# Substitutions at the interface of a nanobody and a phosphocholine cytidylyltransferase family protein

The starting design is a 112-residue nanobody modelled against a phosphocholine cytidylyltransferase family protein from the Bacteroidota/Chlorobiota group. It lies with CDR2 along a helical face of the target, while CDR1, CDR3 and part of the framework meet neighbouring loops and helices. All structures and binding effects here are computed estimates that await experimental confirmation.

Target sequence: MTTAVILAAGTATRLRPLTNNIPKCLLKVGGKSLLQRNLESLKDNCIQRVVIVTGFLEEMIHAAVRSMNLGLEVEFITNPAYDQTNNNHSLWLARPAVSGHDIVLLDADILFDRRILSHLLASTHDDALVIRRSDSLGHEEIKCELDANDAVLHIGKHLDPRTSAGESLGIEKFSAHTSTKLFDVLSRRHVINEFYEASFQEVIDAGATIYAVDSRGLPCAEIDTPDDLQHADELAKKLT

Starting nanobody sequence: EVQLVESGGGLVQAGGSLRLSCVASGITLDDDINAWYRQPPGNERDWVATIYQRLTFYADSVKGRFTVSRDNAKNTLYLQMNSLEPEDTATYYCWDDGGNIWGQGTLVTVSS

Predicted structure:
Amino acid sequence: MTTAVILAAGTATRLRPLTNNIPKCLLKVGGKSLLQRNLESLKDNCIQRVVIVTGFLEEMIHAAVRSMNLGLEVEFITNPAYDQTNNNHSLWLARPAVSGHDIVLLDADILFDRRILSHLLASTHDDALVIRRSDSLGHEEIKCELDANDAVLHIGKHLDPRTSAGESLGIEKFSAHTSTKLFDVLSRRHVINEFYEASFQEVIDAGATIYAVDSRGLPCAEIDTPDDLQHADELAKKLT
Amino acid sequence: EVQLVESGGGLVQAGGSLRLSCVASGITLDDDINAWYRQPPGNERDWVATIYQRLTFYADSVKGRFTVSRDNAKNTLYLQMNSLEPEDTATYYCWDDGGNIWGQGTLVTVSS
Repeated sequence: MTTAVILAAGTATRLRPLTNNIPKCLLKVGGKSLLQRNLESLKDNCIQRVVIVTGFLEEMIHAAVRSMNLGLEVEFITNPAYDQTNNNHSLWLARPAVSGHDIVLLDADILFDRRILSHLLASTHDDALVIRRSDSLGHEEIKCELDANDAVLHIGKHLDPRTSAGESLGIEKFSAHTSTKLFDVLSRRHVINEFYEASFQEVIDAGATIYAVDSRGLPCAEIDTPDDLQHADELAKKLT
Repeated sequence: EVQLVESGGGLVQAGGSLRLSCVASGITLDDDINAWYRQPPGNERDWVATIYQRLTFYADSVKGRFTVSRDNAKNTLYLQMNSLEPEDTATYYCWDDGGNIWGQGTLVTVSS
């Protein structure tokens, strides 16, 4: 049985003052919060068990999930150091609930067409992440370099945009075997202030194969700035 | 048309009270995150209070003096401001997350 992990612990400093007192994942786009959209996408894909790592304003997240009444089995795990740690630490904290399971990993700040998740889960590769292919990558994106079979060779923000095939969207699946290895890597790396993609890279370097699954031009966007939020309502009209 | 309209601002002496209202039309406030912000003259807009369901949150500078509430039947957000100080002088704005929309603001002036 696949368990989903949603990383929702962080603050949203670039969306202030709006997020001084609102978790980013609860900001509404097209009438639904990002979190609600994520949970509905998981439910529609027959994933019943969800672990949500919370921190900043977690009481609001708990109340929101209760109000959604989606019938999902939800477990909350607190990252009390959310203001001093990065998403690799939040992922590490989920280990008691998800290590050794097939998992789907979602960042909480992505607005995306639910078919992106459906395509990821339908992939015959057991270990995969979603990329958005682009010729115009910048320095801020988490980039991927791929081999001829779409296996990820390198992943990270530091990669050369010109040699990178696309950007990672923060939507991944891992088999039970790979999740065990990933959490073993995280047992050493969780104390480093870094993105979890560094742990993906170490798992790849150790011999795992993680494949890239194309977003296929379906609508998606990271919501990080007020401009992103403004444009997100238009993007939401295109979602299925 | 989606609209938030604040009212209830005015001139008040220090130590006094005011109640601000924010009436929503074209959108329902129920189950949304709503907040009050204020912009002191010549300064940036600051957060004041937030309400979501039964949860309320306040900036330290107003805690114990201000109370945010919502009447869902009237689709109206309120801010009860007690023990007003000259430093509370600002234009007060309501905000709704469902529409990502601001009201026009209502001016509160607290005289010494």

Numbering is sequential along each chain and follows no antibody scheme. In CDR2, Tyr52, Gln53, Leu55 and Phe57 cover the target from Leu57 to Ser67. CDR1 places Ile33 against hydrophobic side chains and Asp32 beside target Lys28. Trp95 of CDR3 rests on target Leu18, Ile22 and Leu27, and framework residues Tyr37, Trp47 and Trp102 meet the stretch from target Pro17 to Asn21.

Every substitution is in the nanobody. Each variant is built on, and compared with, the best design so far, called the parent.

## 1. Variant p.Tyr52Gly

Tyr52 in CDR2 packs against target Met60, Ala63 and Ala64. Under p.Tyr52Gly, predicted affinity moves sharply downward, and the parent is retained. The variant has no reliable modelled pose, so its contacts cannot be described. The two alanines probably leave a shallow surface that an aromatic ring can cover and glycine cannot.

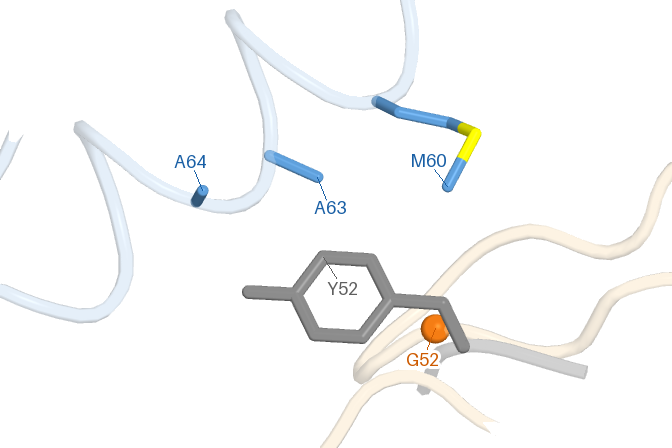
The p.Tyr52Gly site beside target Met60, Ala63 and Ala64, with the old side chain gray, the new one orange and target residues blue. In every panel, a dashed line is a polar contact in that particular model; some don't hold up in repeat predictions, and the text doesn't count them.

## 2. Variant p.Asp32Tyr/p.Ile33Pro

In CDR1, Asp32 forms a salt bridge with target Lys28, and Ile33 lies against target Ile22, Leu26 and Met60. As a result of p.Asp32Tyr/p.Ile33Pro, much predicted affinity is lost, and the parent stands. No dependable pose emerges. Tyrosine removes the negative charge, while proline shortens the hydrophobic side chain and constrains the backbone. Either could be responsible.

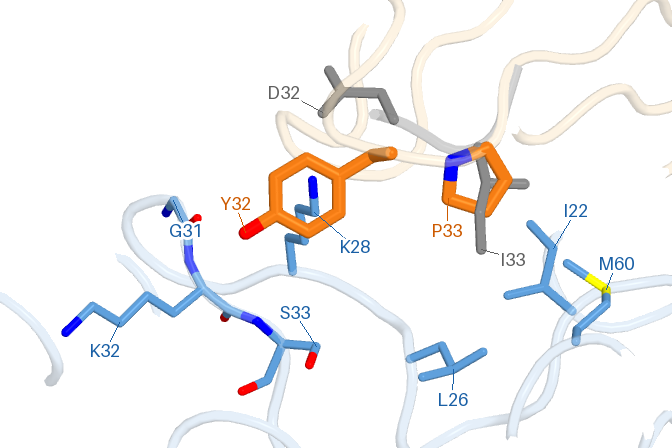
The p.Asp32Tyr/p.Ile33Pro variant laid onto the parent's pose, near target Ile22, Leu26, Lys28 and Met60.

## 3. Variant p.Leu55Met

Leu55 in CDR2 rests on target Glu59 and Met60. For p.Leu55Met, the computed binding verdict is neutral, so leucine stays. Methionine keeps both contacts and also reaches target Ala63. A flexible nonpolar chain of similar size appears to serve equally well, and the extra contact brings no evident benefit.

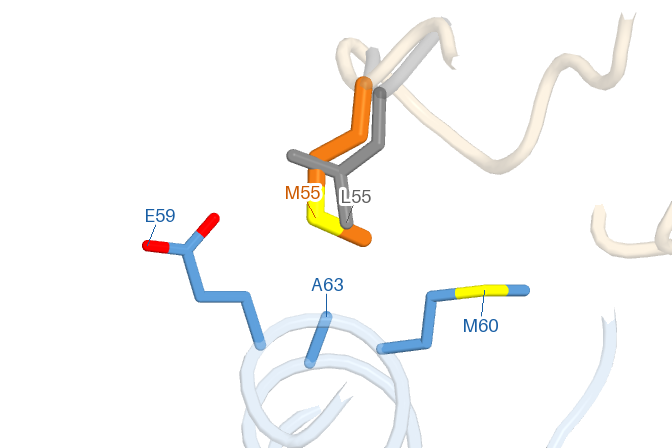
The p.Leu55Met substitution beside target Glu59, Met60 and Ala63.

## 4. Variant p.Asp32Glu/p.Asp97Asn

Both aspartates meet target Lys28, Asp32 through its salt bridge and Asp97, in CDR3, through packing. With p.Asp32Glu/p.Asp97Asn applied, predicted binding is enhanced, and this variant becomes the parent.

Glu32 preserves the salt bridge. Asn97 still lies against the lysine and adds hydrogen bonds to the backbone of target Leu26 and Lys28. Elsewhere, nanobody Asp31 gains a hydrogen bond to target Ser67. Unlike a carboxylate, the asparagine amide can donate hydrogen bonds, which plausibly suits exposed backbone. The longer glutamate may also help, and this comparison cannot divide the credit.

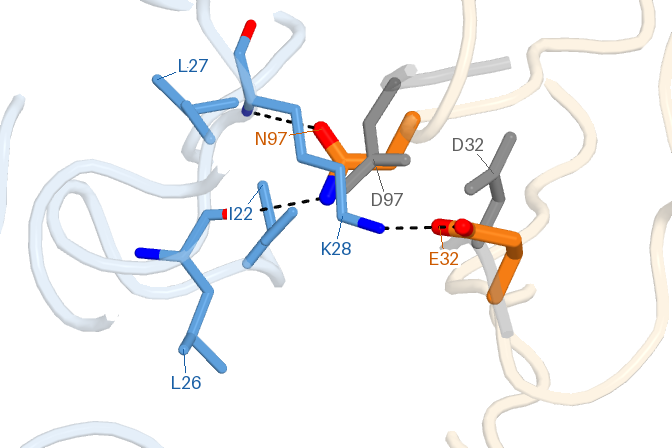
The p.Asp32Glu/p.Asp97Asn substitutions with target Ile22, Leu26, Leu27 and Lys28.

## 5. Variant p.Gly98Arg

Gly98 in CDR3 only grazes target Lys28 and Gly31. Following p.Gly98Arg, the nanobody is predicted to bind more weakly, and the substitution is dropped. Arginine makes just marginal contact with Lys28, and the bond between nanobody Asp31 and target Ser67 disappears. A positive charge beside the lysine may be unwelcome, or the loop may need glycine's backbone freedom.

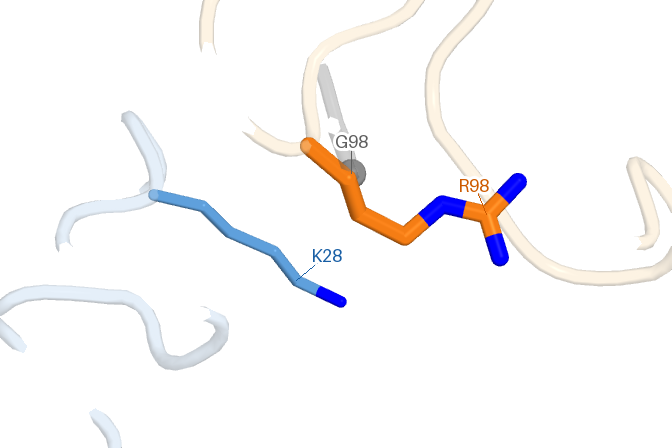
The p.Gly98Arg substitution near target Lys28.

## 6. Variant p.Leu55Asn

Leu55 supplies a nonpolar surface to target Glu59 and Met60. Under p.Leu55Asn, computed affinity falls steeply, leaving the parent in place. The complex cannot be modelled with confidence. Given that methionine is tolerated, the likely problem is polarity: an amide is a poor partner for Met60 and the aliphatic part of Glu59.

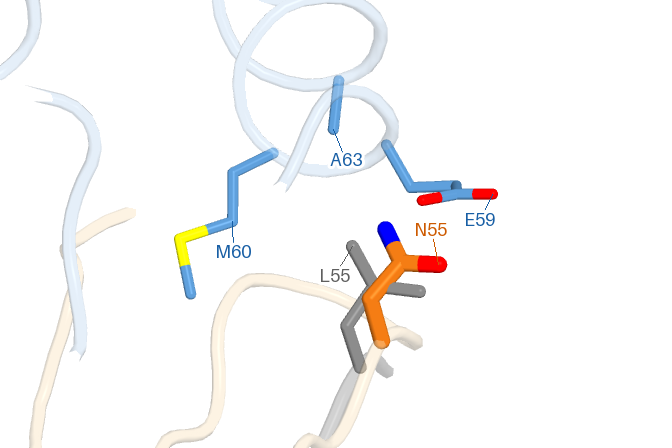
The p.Leu55Asn substitution near target Glu59, Met60 and Ala63.

## 7. Variant p.Glu32Asp/p.Gln53Tyr

Glu32 pairs with target Lys28, and Gln53 in CDR2 hydrogen-bonds to target Ser67. As a result of p.Glu32Asp/p.Gln53Tyr, a great deal of predicted affinity is lost, and neither substitution is kept.

Asp32 maintains the salt bridge and packs against the lysine, while Tyr53 both bonds to and rests on Ser67. The hydrogen bond from nanobody Asp31 to that serine is lost, but the contacts scarcely explain so large a decline. The shorter acid, the bulky ring or both may be at fault.

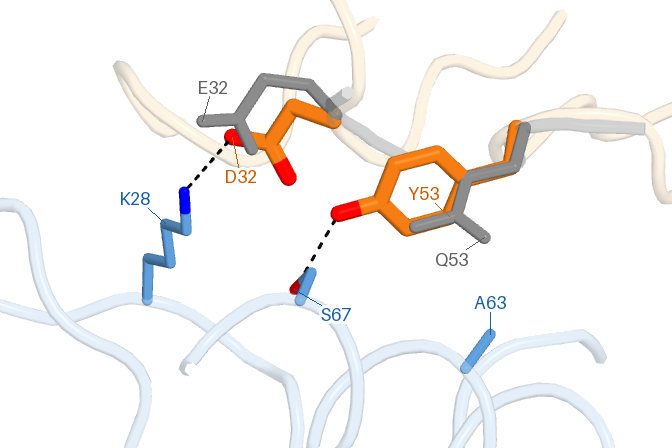
The p.Glu32Asp/p.Gln53Tyr substitutions with target Lys28, Ala63 and Ser67.

## 8. Variant p.Tyr52Trp

The ring of Tyr52 covers target Met60, Ala63 and Ala64. For p.Tyr52Trp, the predicted binding verdict is strongly unfavorable, and the parent is unchanged. No trustworthy pose is obtained. Since glycine also fares badly, the site seems to require a particular size, with the fused rings of tryptophan probably too broad to fit against the helix.

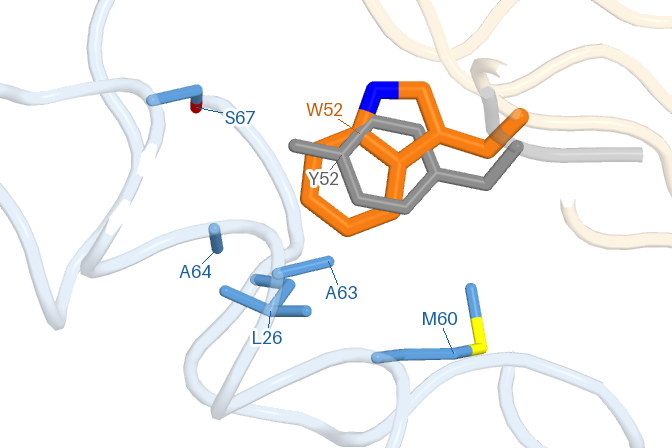
The p.Tyr52Trp substitution among target Leu26, Met60, Ala63, Ala64 and Ser67.

## 9. Variant p.Tyr52Phe

Tyr52 touches target Met60, Ala63 and Ala64 without hydrogen-bonding to the target. With p.Tyr52Phe applied, binding is expected to be enhanced, and the variant becomes the parent. Phenylalanine keeps the same neighbours, and nanobody Glu32 now packs against target Lys28 in addition to pairing with its charge. A single ring appears to fit best, and removing the hydroxyl may avoid the cost of burying a polar group on a nonpolar patch.

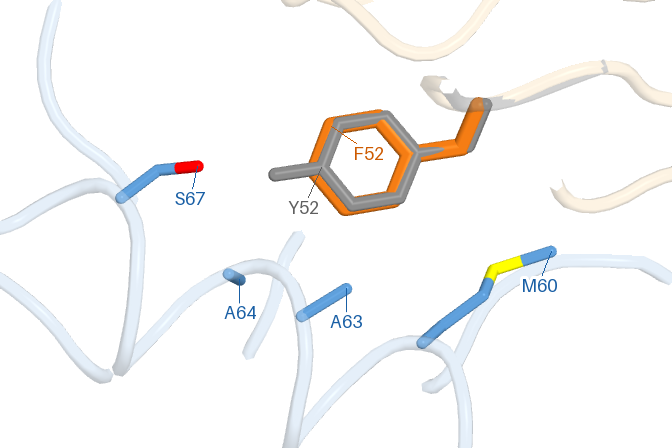
The p.Tyr52Phe substitution beside target Met60, Ala63, Ala64 and Ser67.

## 10. Variant p.Phe57Tyr

Nanobody Phe57, in CDR2, lies against target Leu57 and Met60. Following p.Phe57Tyr, the nanobody binds more strongly in the prediction, and the substitution is carried forward. Tyrosine touches the same residues and forms no new hydrogen bond to the target, so the contacts leave the gain unexplained. Its hydroxyl may be more exposed to solvent than the one removed from position 52.

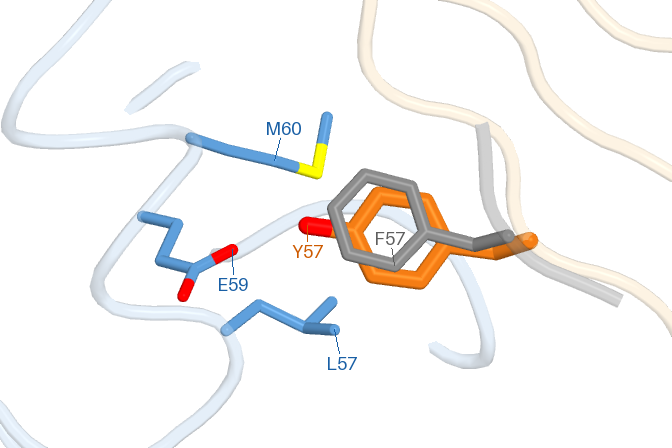
The p.Phe57Tyr substitution beside target Leu57, Glu59 and Met60.

## 11. Variant p.Gln53Leu

Gln53 offers its amide to the hydroxyl of target Ser67. Under p.Gln53Leu, modelled affinity moves downward, so glutamine is retained. Leucine loses the hydrogen bond and settles against target Ala63, which apparently does not compensate. A polar partner for the serine seems useful, although Tyr53 makes such a bond in an unfavorable double variant, so that bond is no guarantee.

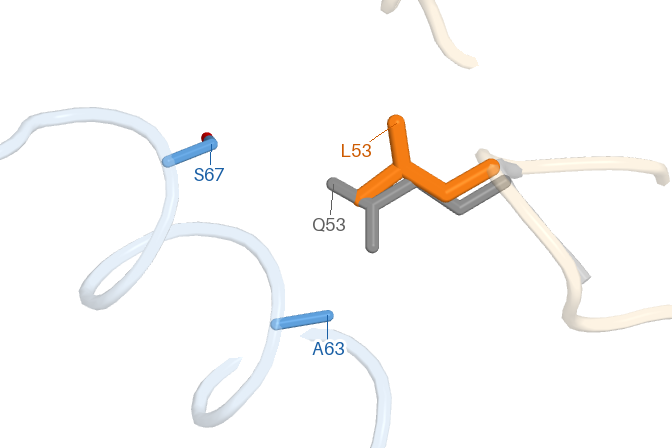
The p.Gln53Leu substitution with target Ala63 and Ser67.

## 12. Variant p.Leu55Ile

Leu55 sits against target Glu59 and Met60. As a result of p.Leu55Ile, predicted affinity is lost, and the parent stands. Isoleucine contacts the same residues, which suggests a difference of shape. It branches at the beta carbon, unlike leucine and methionine, and may therefore fit the CDR2 backbone or the target helix less comfortably.

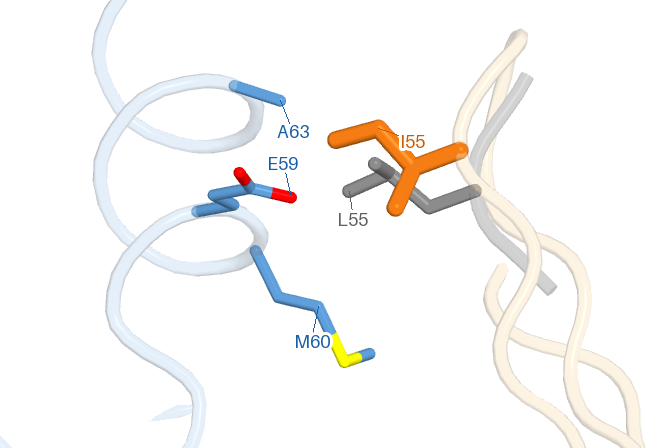
The p.Leu55Ile substitution beside target Glu59, Met60 and Ala63.

## 13. Variant p.Asp30Glu

Asp30 in CDR1 has no persistent contact with the target. For p.Asp30Glu, the computed verdict on binding is neutral, and aspartate is kept. Glutamate likewise finds no steady partner. Lengthening a side chain outside the interface while preserving its charge presumably changes little.

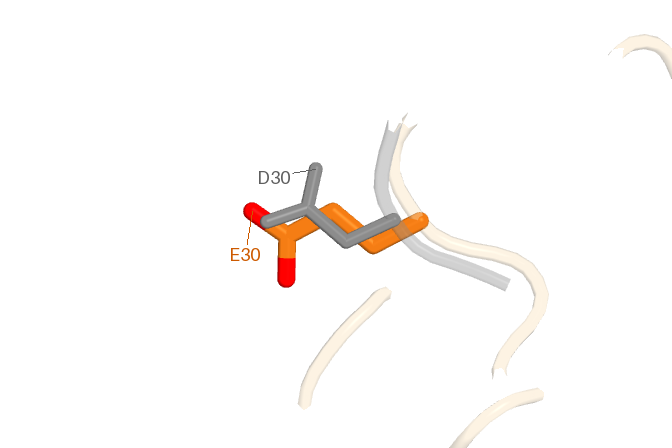
The p.Asp30Glu substitution, with no target residue close enough to be drawn.

## 14. Variant p.Asp31Leu

In the current parent, Asp31 of CDR1 only brushes target Ser67. With p.Asp31Leu applied, predicted binding is reduced, and the substitution is discarded. Leucine makes no lasting target contact, and neighbouring Glu32 loses its packing against target Lys28. Aspartate may help position the loop, whereas leucine adds hydrophobic surface with nothing on the target to cover it.

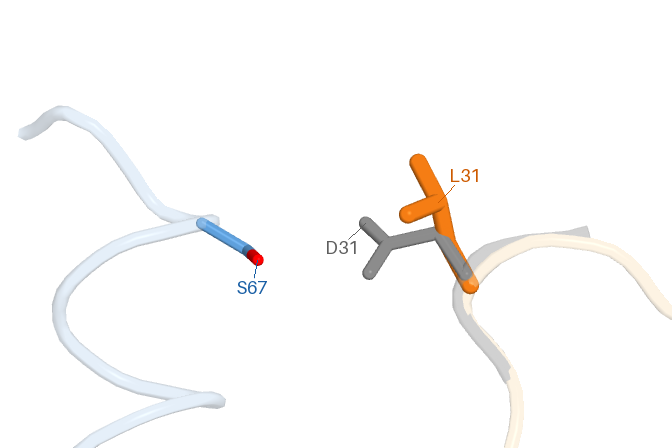
The p.Asp31Leu substitution near target Ser67.

## What the target asks of a binder

The best design overall is variant 10, which carries p.Asp32Glu/p.Tyr52Phe/p.Phe57Tyr/p.Asp97Asn. Its predicted binding is far better than that of the starting design, although its interface is modelled with only moderate confidence.

Final nanobody sequence: EVQLVESGGGLVQAGGSLRLSCVASGITLDDEINAWYRQPPGNERDWVATIFQRLTYYADSVKGRFTVSRDNAKNTLYLQMNSLEPEDTATYYCWDNGGNIWGQGTLVTVSS

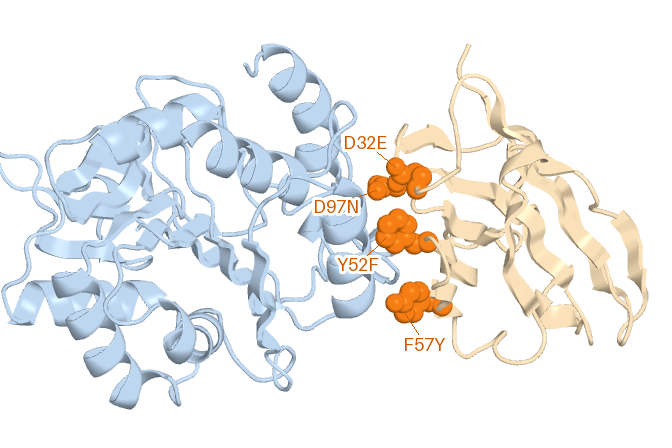
The whole final complex, with the target pale blue, the nanobody pale orange and side chains that differ from the start as orange spheres.

Around target Met60, the predictions favor closely fitted hydrophobic side chains from CDR2. These are phenylalanine at nanobody position 52, leucine or methionine at 55, and tyrosine at 57. At the polar end of this face, they favor glutamine at 53 opposite target Ser67.

Around target Lys28, they favor Glu32 and Asn97 together, an acid for the lysine's charge and an amide for the nearby backbone. Nanobody Ile33, Tyr37, Trp47, Thr50, Trp95 and Trp102 complete the modelled interface, largely on target residues from Pro17 to Leu27, but none is varied on its own.

The predictions disfavor glycine or tryptophan at nanobody position 52, asparagine or isoleucine at 55, leucine at 31 or 53, and arginine at 98. The pairs Tyr32 with Pro33 and Asp32 with Tyr53 are also best avoided. Overall, they favor small adjustments of shape and polarity that preserve the hydrophobic cover over target Met60 and the salt bridge to target Lys28.